# Substitutions in a nanobody modelled against a PilT domain protein

A helix-borne arginine, next to a glutamate and close to a row of nonpolar side chains, marked the modelled binding site on the target, a PilT protein domain protein from Pseudomonadota. The binder was a 122-residue nanobody. All structures and changes in binding were predicted computationally, and none was confirmed by measurement.

Target sequence: MLIICDTHILLFWADCRERLTITAQQAVEHGLTDGKLACAAISFWEIALLFRKNRLVLPAQHTSASYMDDIVMSLELQILSITPAIAALAESGIIPHDDPGDRLIAATAIAHQAPLITADKKLHSIPGLRCIW

Starting nanobody: QVQLQESGGGLVQAGGSLRLSCAASGTDFSLNPFGWYRQAPGKERELVASITSDGRASYADSVKGRFTISRDNAKNTVYLQMNSLKPEDTAVYYCAVVNMDGPSTSSFRTYWGQGTQVTVSS

Computed backbone of the complex, before any changes:
């Protein structure tokens, strides 16, 4: 069973692990040990957008892509694509969330029948989505 | 509001040492990563050193072995110890924090100090 990391989980693991709860930390470590960690592909676009808007600053000797490649490598992430079924689910009205990125992440987790590690309380209330935090 | 105040810059002869300090307020200091950046005239601002919230440091190749970043959570202060200084280290040095407060990446921000001048004479 895959364990899906929300976008901010990737950033917390990379730069500020103390922001992860003990439960979230254990889920990341368990998923890494079993090779079951994944993320929705949209998360990389969100991270790149944060760099473009100067809300994150790139480490030395990194491009946006190389920064994200290092995260993928360190967590051995499986990257889950936006299939037609996932896109349709995200916009079906079943996921009542204002942010299209968050709807896509939730839809990815629902479609894969996988828990989502997320601090976002709005996602915790979505029927059919198991959240870890 | 997040505020960063750098100190410790100045004029130093090549081969000398300086220690920069960055006092932070208005943020959860122990939960955020920090970095030291520098900008020489006519050049883009570049990362010199960074430190994660749990104390893992990284350095630009140009300063490895000469500079050390550290943090003191009790004093809400980040330091940059600069040894074996060279004229090419001459720049304005800026402290930065990546404030990752809140559950959404839309709230993430980088905040900058005012900068402190470091001048290394040959």
């Amino acid at each position: 069973m895959l364990i899906i990391c929300d976008t901010h989980i990737l950033l917390f693991w990379a730069d500020c692990r103390e922001r992860l709860t003990i439960t979230a930390q254990q889920a990341v470590e368990h998923g890494l040990t079993d090779g079951k960690l994944a993320c929705a592909a949209i998360s990389f676009w969100e991270i790149a957008l944060l760099f473009r808007k100067n809300r994150l600053v790139l480490p030395a000797q990194h491009t946006s892509a190389s920064y994200m490649d290092d995260i993928v490598m360190s967590l051995e992430l499986q990257i889950l694509s936006i299939t037609p079924a996932i896109a349709a689910l995200a916009e079906s009205g079943i996921i009542p969330h204002d942010d299209p990125g968050d709807r896509l992440i939730a839809a990815t987790a629902i479609a894969h029948q996988a828990p989502l590690i997320t601090a976002d309380k709005k996602l915790h209330s979505i029927p059919g989505l198991r959240c870890i935090w | 509001q997040v505020q960063l105040q750098e100190s410790g810059g100045g004029l130093v002869q090549a081969g000398g040492s300086l220690r920069l300090s960055c006092a932070a307020s208005g943020t959860d200091f122990s939960l955020n990563p920090f970095g030291w950046y520098r900008q020489a005239p006519g050049k883009e601002r570049e990362l010199v050193a960074s430190i994660t919230s749990d104390g893992r440091a990284s350095y630009a190749d140009s300063v490895k072995g000469r500079f050390t970043i550290s943090r003191d959570n009790a004093k809400n202060t980040v330091y940059l110890q600069m040894n074996s200084l060279k004229p090419e280290d001459t720049a304005v040095y800026y402290c930065a924090v990546v404030n990752m407060d809140g559950p959404s990446t839309s709230s993430f921000r980088t905040y900058w100090g005012q900068g402190t001048q470091v001048t290394v004479s040959s």

Numbering is sequential along each chain and follows no antibody scheme. That arginine, target Arg19, met the nanobody's CDR1 and CDR3 loops. CDR2 lay against target Asp15, Cys16 and Glu18, while CDR3 also covered target His8, Leu11, Phe12 and Leu50 and reached the loop containing Arg55. All substitutions were in the nanobody. Each variant was built on and compared with the reference, the best design up to that point.

## Phe108→Trp

Phe108 in CDR3 rested on target Leu11 and Phe12. With tryptophan there, predicted binding was about the same, and the reference stayed. The larger ring also reached target His8 and Leu50, but contacts with Asp15, Val57 and Pro59 of the target were lost elsewhere, possibly offsetting the gain.

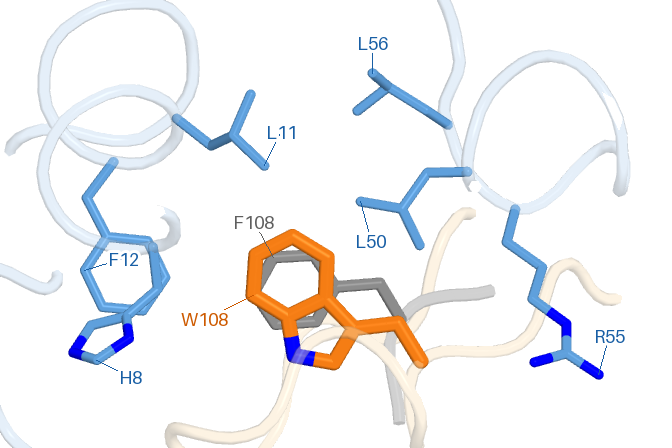
Phe108→Trp near target His8, Leu11, Phe12 and Leu50, with the old side chain gray, the new one orange and target residues blue. Each close-up shows one of several predicted models, with close polar atoms joined by dashes; a bond that most other predictions lack is treated as absent in the text.

## Ser53→Glu + Asp101→Glu + Phe108→Leu + Arg109→Lys

Ser53 in CDR2 touched target Cys16 and hydrogen-bonded to Glu18 and, backbone to backbone, to Asp15. In CDR3, Asp101 formed a salt bridge with target Arg19, Phe108 covered Leu11 and Phe12, and Arg109 lay against the like-charged Arg55. The variant severely underperformed in silico and was dropped. No reliable complex emerged. A glutamate beside two acidic target residues may have been repelled, but no single substitution could be blamed.

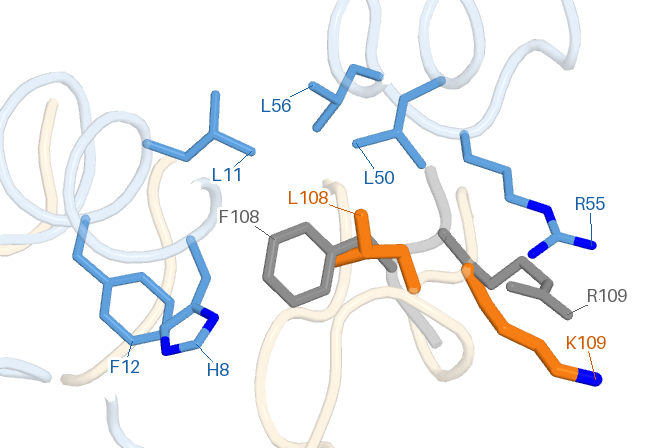
Phe108→Leu and Arg109→Lys, laid onto the reference pose, near target Leu11, Phe12, Leu50 and Arg55.

## Ser53→Lys

This variant changed only Ser53, the neighbor of target Asp15, Cys16 and Glu18. Lysine was predicted to impair binding greatly and was not kept. The nanobody could not be placed with confidence. Although a positive charge might seem suited to acidic neighbors, the long side chain probably did not fit where the two backbones met.

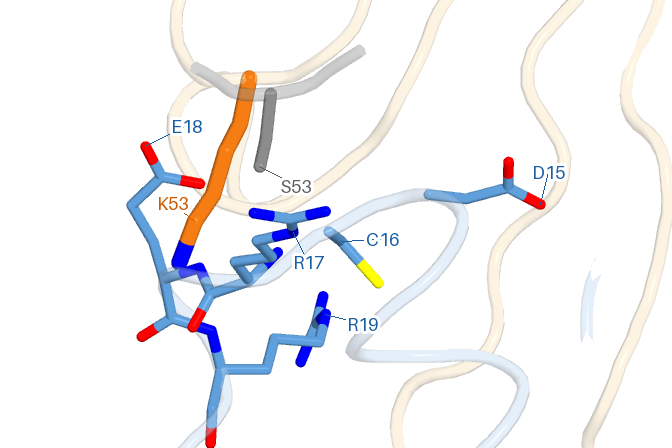
Ser53→Lys, superimposed on the reference pose, beside target Asp15, Cys16 and Glu18.

## Val98→Ser

Val98, at the base of CDR3, only grazed target Arg55 and Leu56. Predicted affinity was higher with serine, and this variant became the reference. Ser98 lay against target Leu56 and hydrogen-bonded to the backbone of Val57, while nanobody Ser50 gained a bond to the backbone of target Ala60. The hydroxyl likely satisfied an exposed polar group in the target loop, which valine could not do.

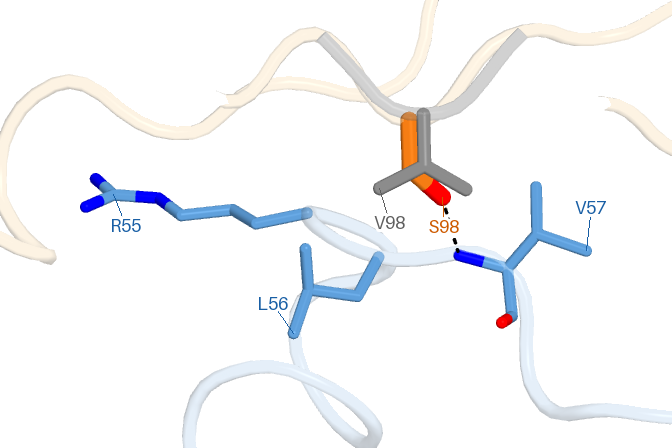
Val98→Ser beside target Arg55, Leu56 and Val57.

## Ser53→Ile

In the reference, Ser53 hydrogen-bonded to target Glu18 and the Asp15 backbone, and touched Cys16. Isoleucine was computed to be highly unfavorable, leaving the reference unchanged. The model gave no dependable binding arrangement. A branched, nonpolar side chain presumably crowded the site while giving up the hydroxyl's bonds.

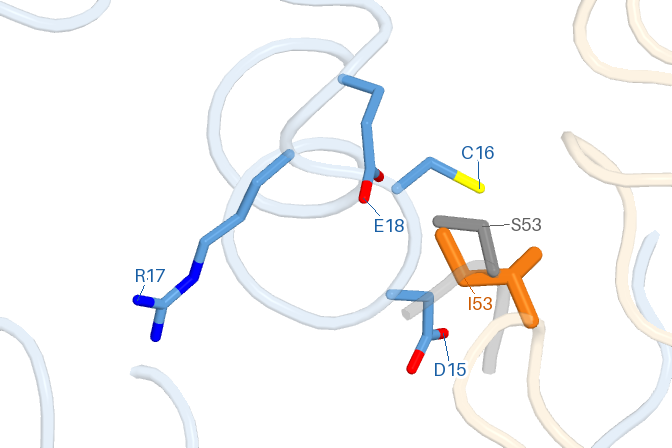
Ser53→Ile near target Asp15, Cys16 and Glu18.

## Met100→Tyr

Met100 in CDR3 contacted target Phe12, Cys16, Arg19 and Leu56, and its backbone hydrogen-bonded to Arg19. Tyrosine was predicted to improve binding and was carried forward. It kept the same neighbors, although the backbone bond and the salt bridge from nanobody Asp101 to target Arg19 disappeared. The ring may have filled this largely nonpolar space better, but the contacts alone did not explain the gain.

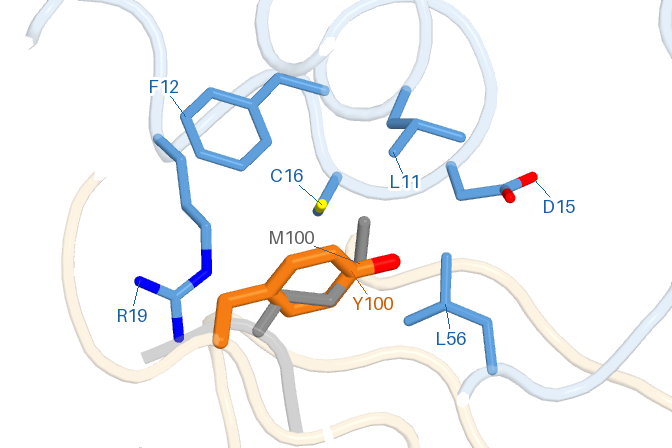
Met100→Tyr among target Phe12, Cys16, Arg19 and Leu56.

## Tyr100→Met + Thr105→Ile + Phe108→Trp + Thr110→Gln

All four positions lay in CDR3. Tyr100 touched target Phe12, Cys16, Arg19 and Leu56; Thr105 touched target Thr7 and Leu50; and Phe108 touched target His8, Leu11, Leu50 and Leu56. Thr110 hydrogen-bonded to the target backbone from Asn54 to Leu56. Predicted binding was much stronger, and the variant became the reference.

Met100 regained its backbone bond to target Arg19. Ile105 extended to target His8, Leu11 and Glu46, and Trp108 covered target Leu11, Phe12 and Leu50. Gln110 bonded to both the side chain and backbone of target Asn54. Fuller nonpolar coverage of the helices, with a polar anchor on the loop, was a plausible cause. No substitution could be credited individually: in earlier backgrounds, tryptophan alone had been neutral and methionine had ranked below tyrosine.

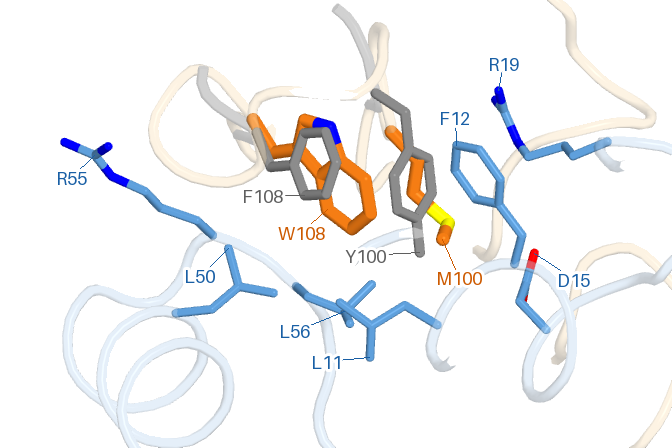
Tyr100→Met and Phe108→Trp near target Leu11, Phe12, Asp15, Arg19, Leu50 and Leu56.

## Leu31→Phe

Leu31 in CDR1 leaned on target Arg19 and bonded to it through its backbone. Phenylalanine left predicted affinity essentially unchanged and was not adopted. The backbone bond persisted, and the ring met target Cys16 and Glu18. Nanobody Asp101 recovered its salt bridge to Arg19 as Asn32 lost its hydrogen bond there, suggesting a roughly even trade.

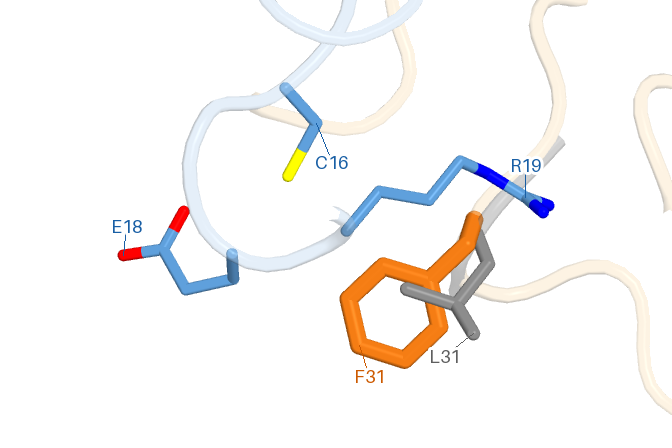
Leu31→Phe beside target Cys16, Glu18 and Arg19.

## Ser53→Val

Ser53 now bonded to target Asp15 through both side chain and backbone, and still touched Cys16. Predicted binding was weaker with valine, so serine stayed. Val53 kept only the Cys16 contact. Its smaller size may explain why it did less harm than isoleucine or lysine, although those were tested in different backgrounds. Like them, it lacked the hydroxyl.

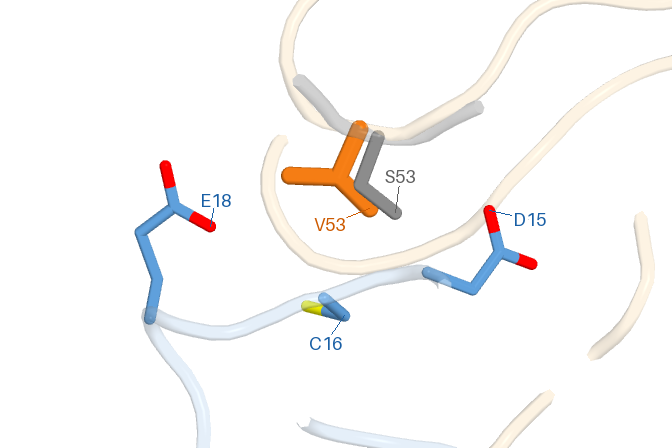
Ser53→Val next to target Asp15, Cys16 and Glu18.

## Ser107→Pro

Ser107 in CDR3 made only glancing contact with target Arg55. Proline was computed to be strongly unfavorable and was discarded. It had no persistent target contact, and the bonds of nanobody Ser53 rearranged some distance away. So small a direct loss did not account for the result; proline's restricted backbone may have distorted the loop between Ile105 and Trp108.

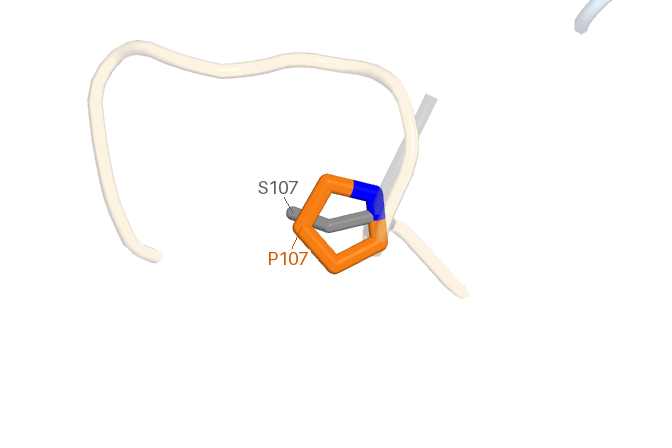
Ser107→Pro, with no target residue close enough to be drawn.

## Leu31→Ile + Asn32→Tyr + Arg56→Lys + Gly102→Leu

Leu31 and Asn32 in CDR1 both hydrogen-bonded to target Arg19. Arg56 in CDR2 bonded to the backbone of target Ala14 and Asp15, and Gly102 in CDR3 brushed target Phe12. Predicted affinity was far lower, and the reference was retained. No credible complex was obtained. Lost hydrogen bonds or new bulk at the glycine could have contributed, but the effects could not be separated.

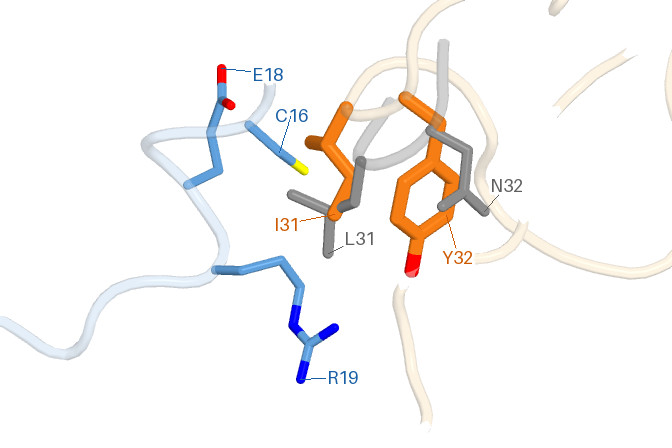
Leu31→Ile and Asn32→Tyr near target Cys16, Glu18 and Arg19.

## Ser106→Pro

Ser106 in CDR3 hydrogen-bonded to target Arg55 through its backbone. The proline variant underperformed by a wide margin in silico and was set aside. That bond survived, but neighboring Ile105 lost contact with target Leu11, and nanobody Ser53 again changed its bonding. As at position 107, a strained loop seemed a likelier cause than any direct contact.

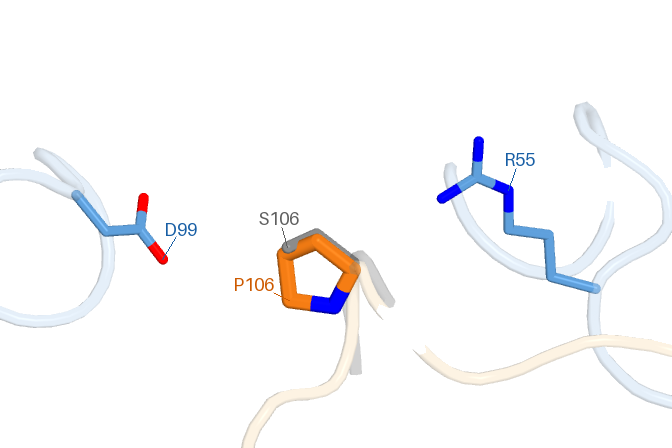
Ser106→Pro with target Arg55 and Asp99.

## Leu31→Ser

Leu31 supplied both a backbone bond and a nonpolar surface to target Arg19. Serine was predicted to impair binding sharply, so leucine remained. Ser31 still touched and bonded to Arg19, so its own contacts offered little explanation. Elsewhere, nanobody Arg56 approached the like-charged target Arg17. Because phenylalanine had been tolerated, position 31 may have needed nonpolar bulk.

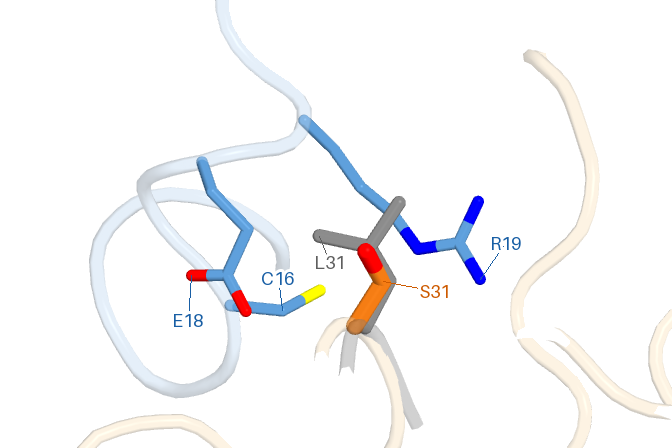
Leu31→Ser beside target Cys16, Glu18 and Arg19.

## Trp108→Pro

Trp108 lay over target Leu11, Phe12 and Leu50. With proline, predicted binding was far weaker, and the substitution was rejected. Pro108 reached only target Leu56. It probably left uncovered the hydrophobic patch that either aromatic residue had occupied, and may also have bent CDR3.

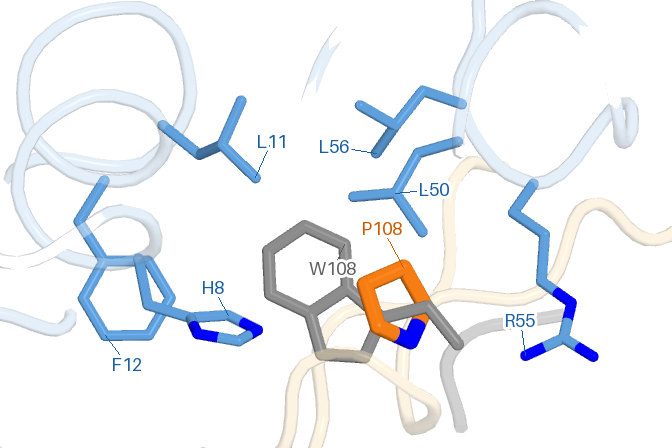
Trp108→Pro near target Leu11, Phe12, Leu50 and Leu56.

## Tyr59→Asn

Tyr59 in CDR2 had marginal contact with target Ala60. Asparagine was computed to be about neutral, and the reference stood. Its contact was equally slight, suggesting that this side chain contributed little to the interface.

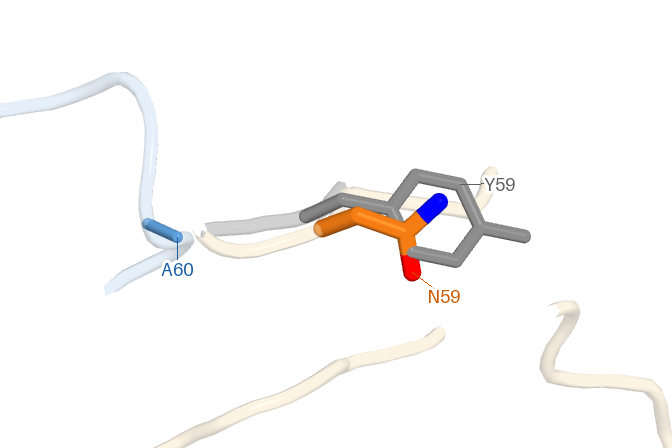
Tyr59→Asn near target Ala60.

## Final design and the target's preferences

The best design carried Val98→Ser + Thr105→Ile + Phe108→Trp + Thr110→Gln, with methionine restored at position 100. Its interface was modelled with confidence, and its predicted binding was much stronger than that of the starting nanobody.

Final nanobody: QVQLQESGGGLVQAGGSLRLSCAASGTDFSLNPFGWYRQAPGKERELVASITSDGRASYADSVKGRFTISRDNAKNTVYLQMNSLKPEDTAVYYCAVSNMDGPSISSWRQYWGQGTQVTVSS

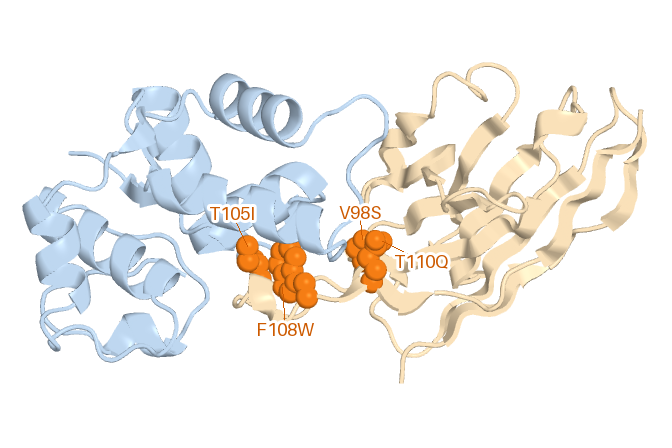
The final complex, with the target pale blue, the nanobody pale orange and side chains that differ from the start as orange spheres.

The predictions favored nonpolar CDR3 side chains over target Leu11, Phe12, Leu50 and Leu56: methionine or tyrosine at 100, isoleucine at 105 and an aromatic ring at 108. Along the target loop from Asn54 to Val57, they favored hydrogen-bonding residues, namely Ser98 and Gln110. Support for Ile105 and Gln110 came only from a combined variant.

On the other side of the site, the models preferred a small hydroxyl-bearing residue at nanobody position 53, against target Asp15 and Cys16, and leucine or phenylalanine at 31, near target Arg19. They disfavored larger charged or nonpolar residues at 53, serine at 31, and proline at 106 to 108, even where the original residue made little contact with the target.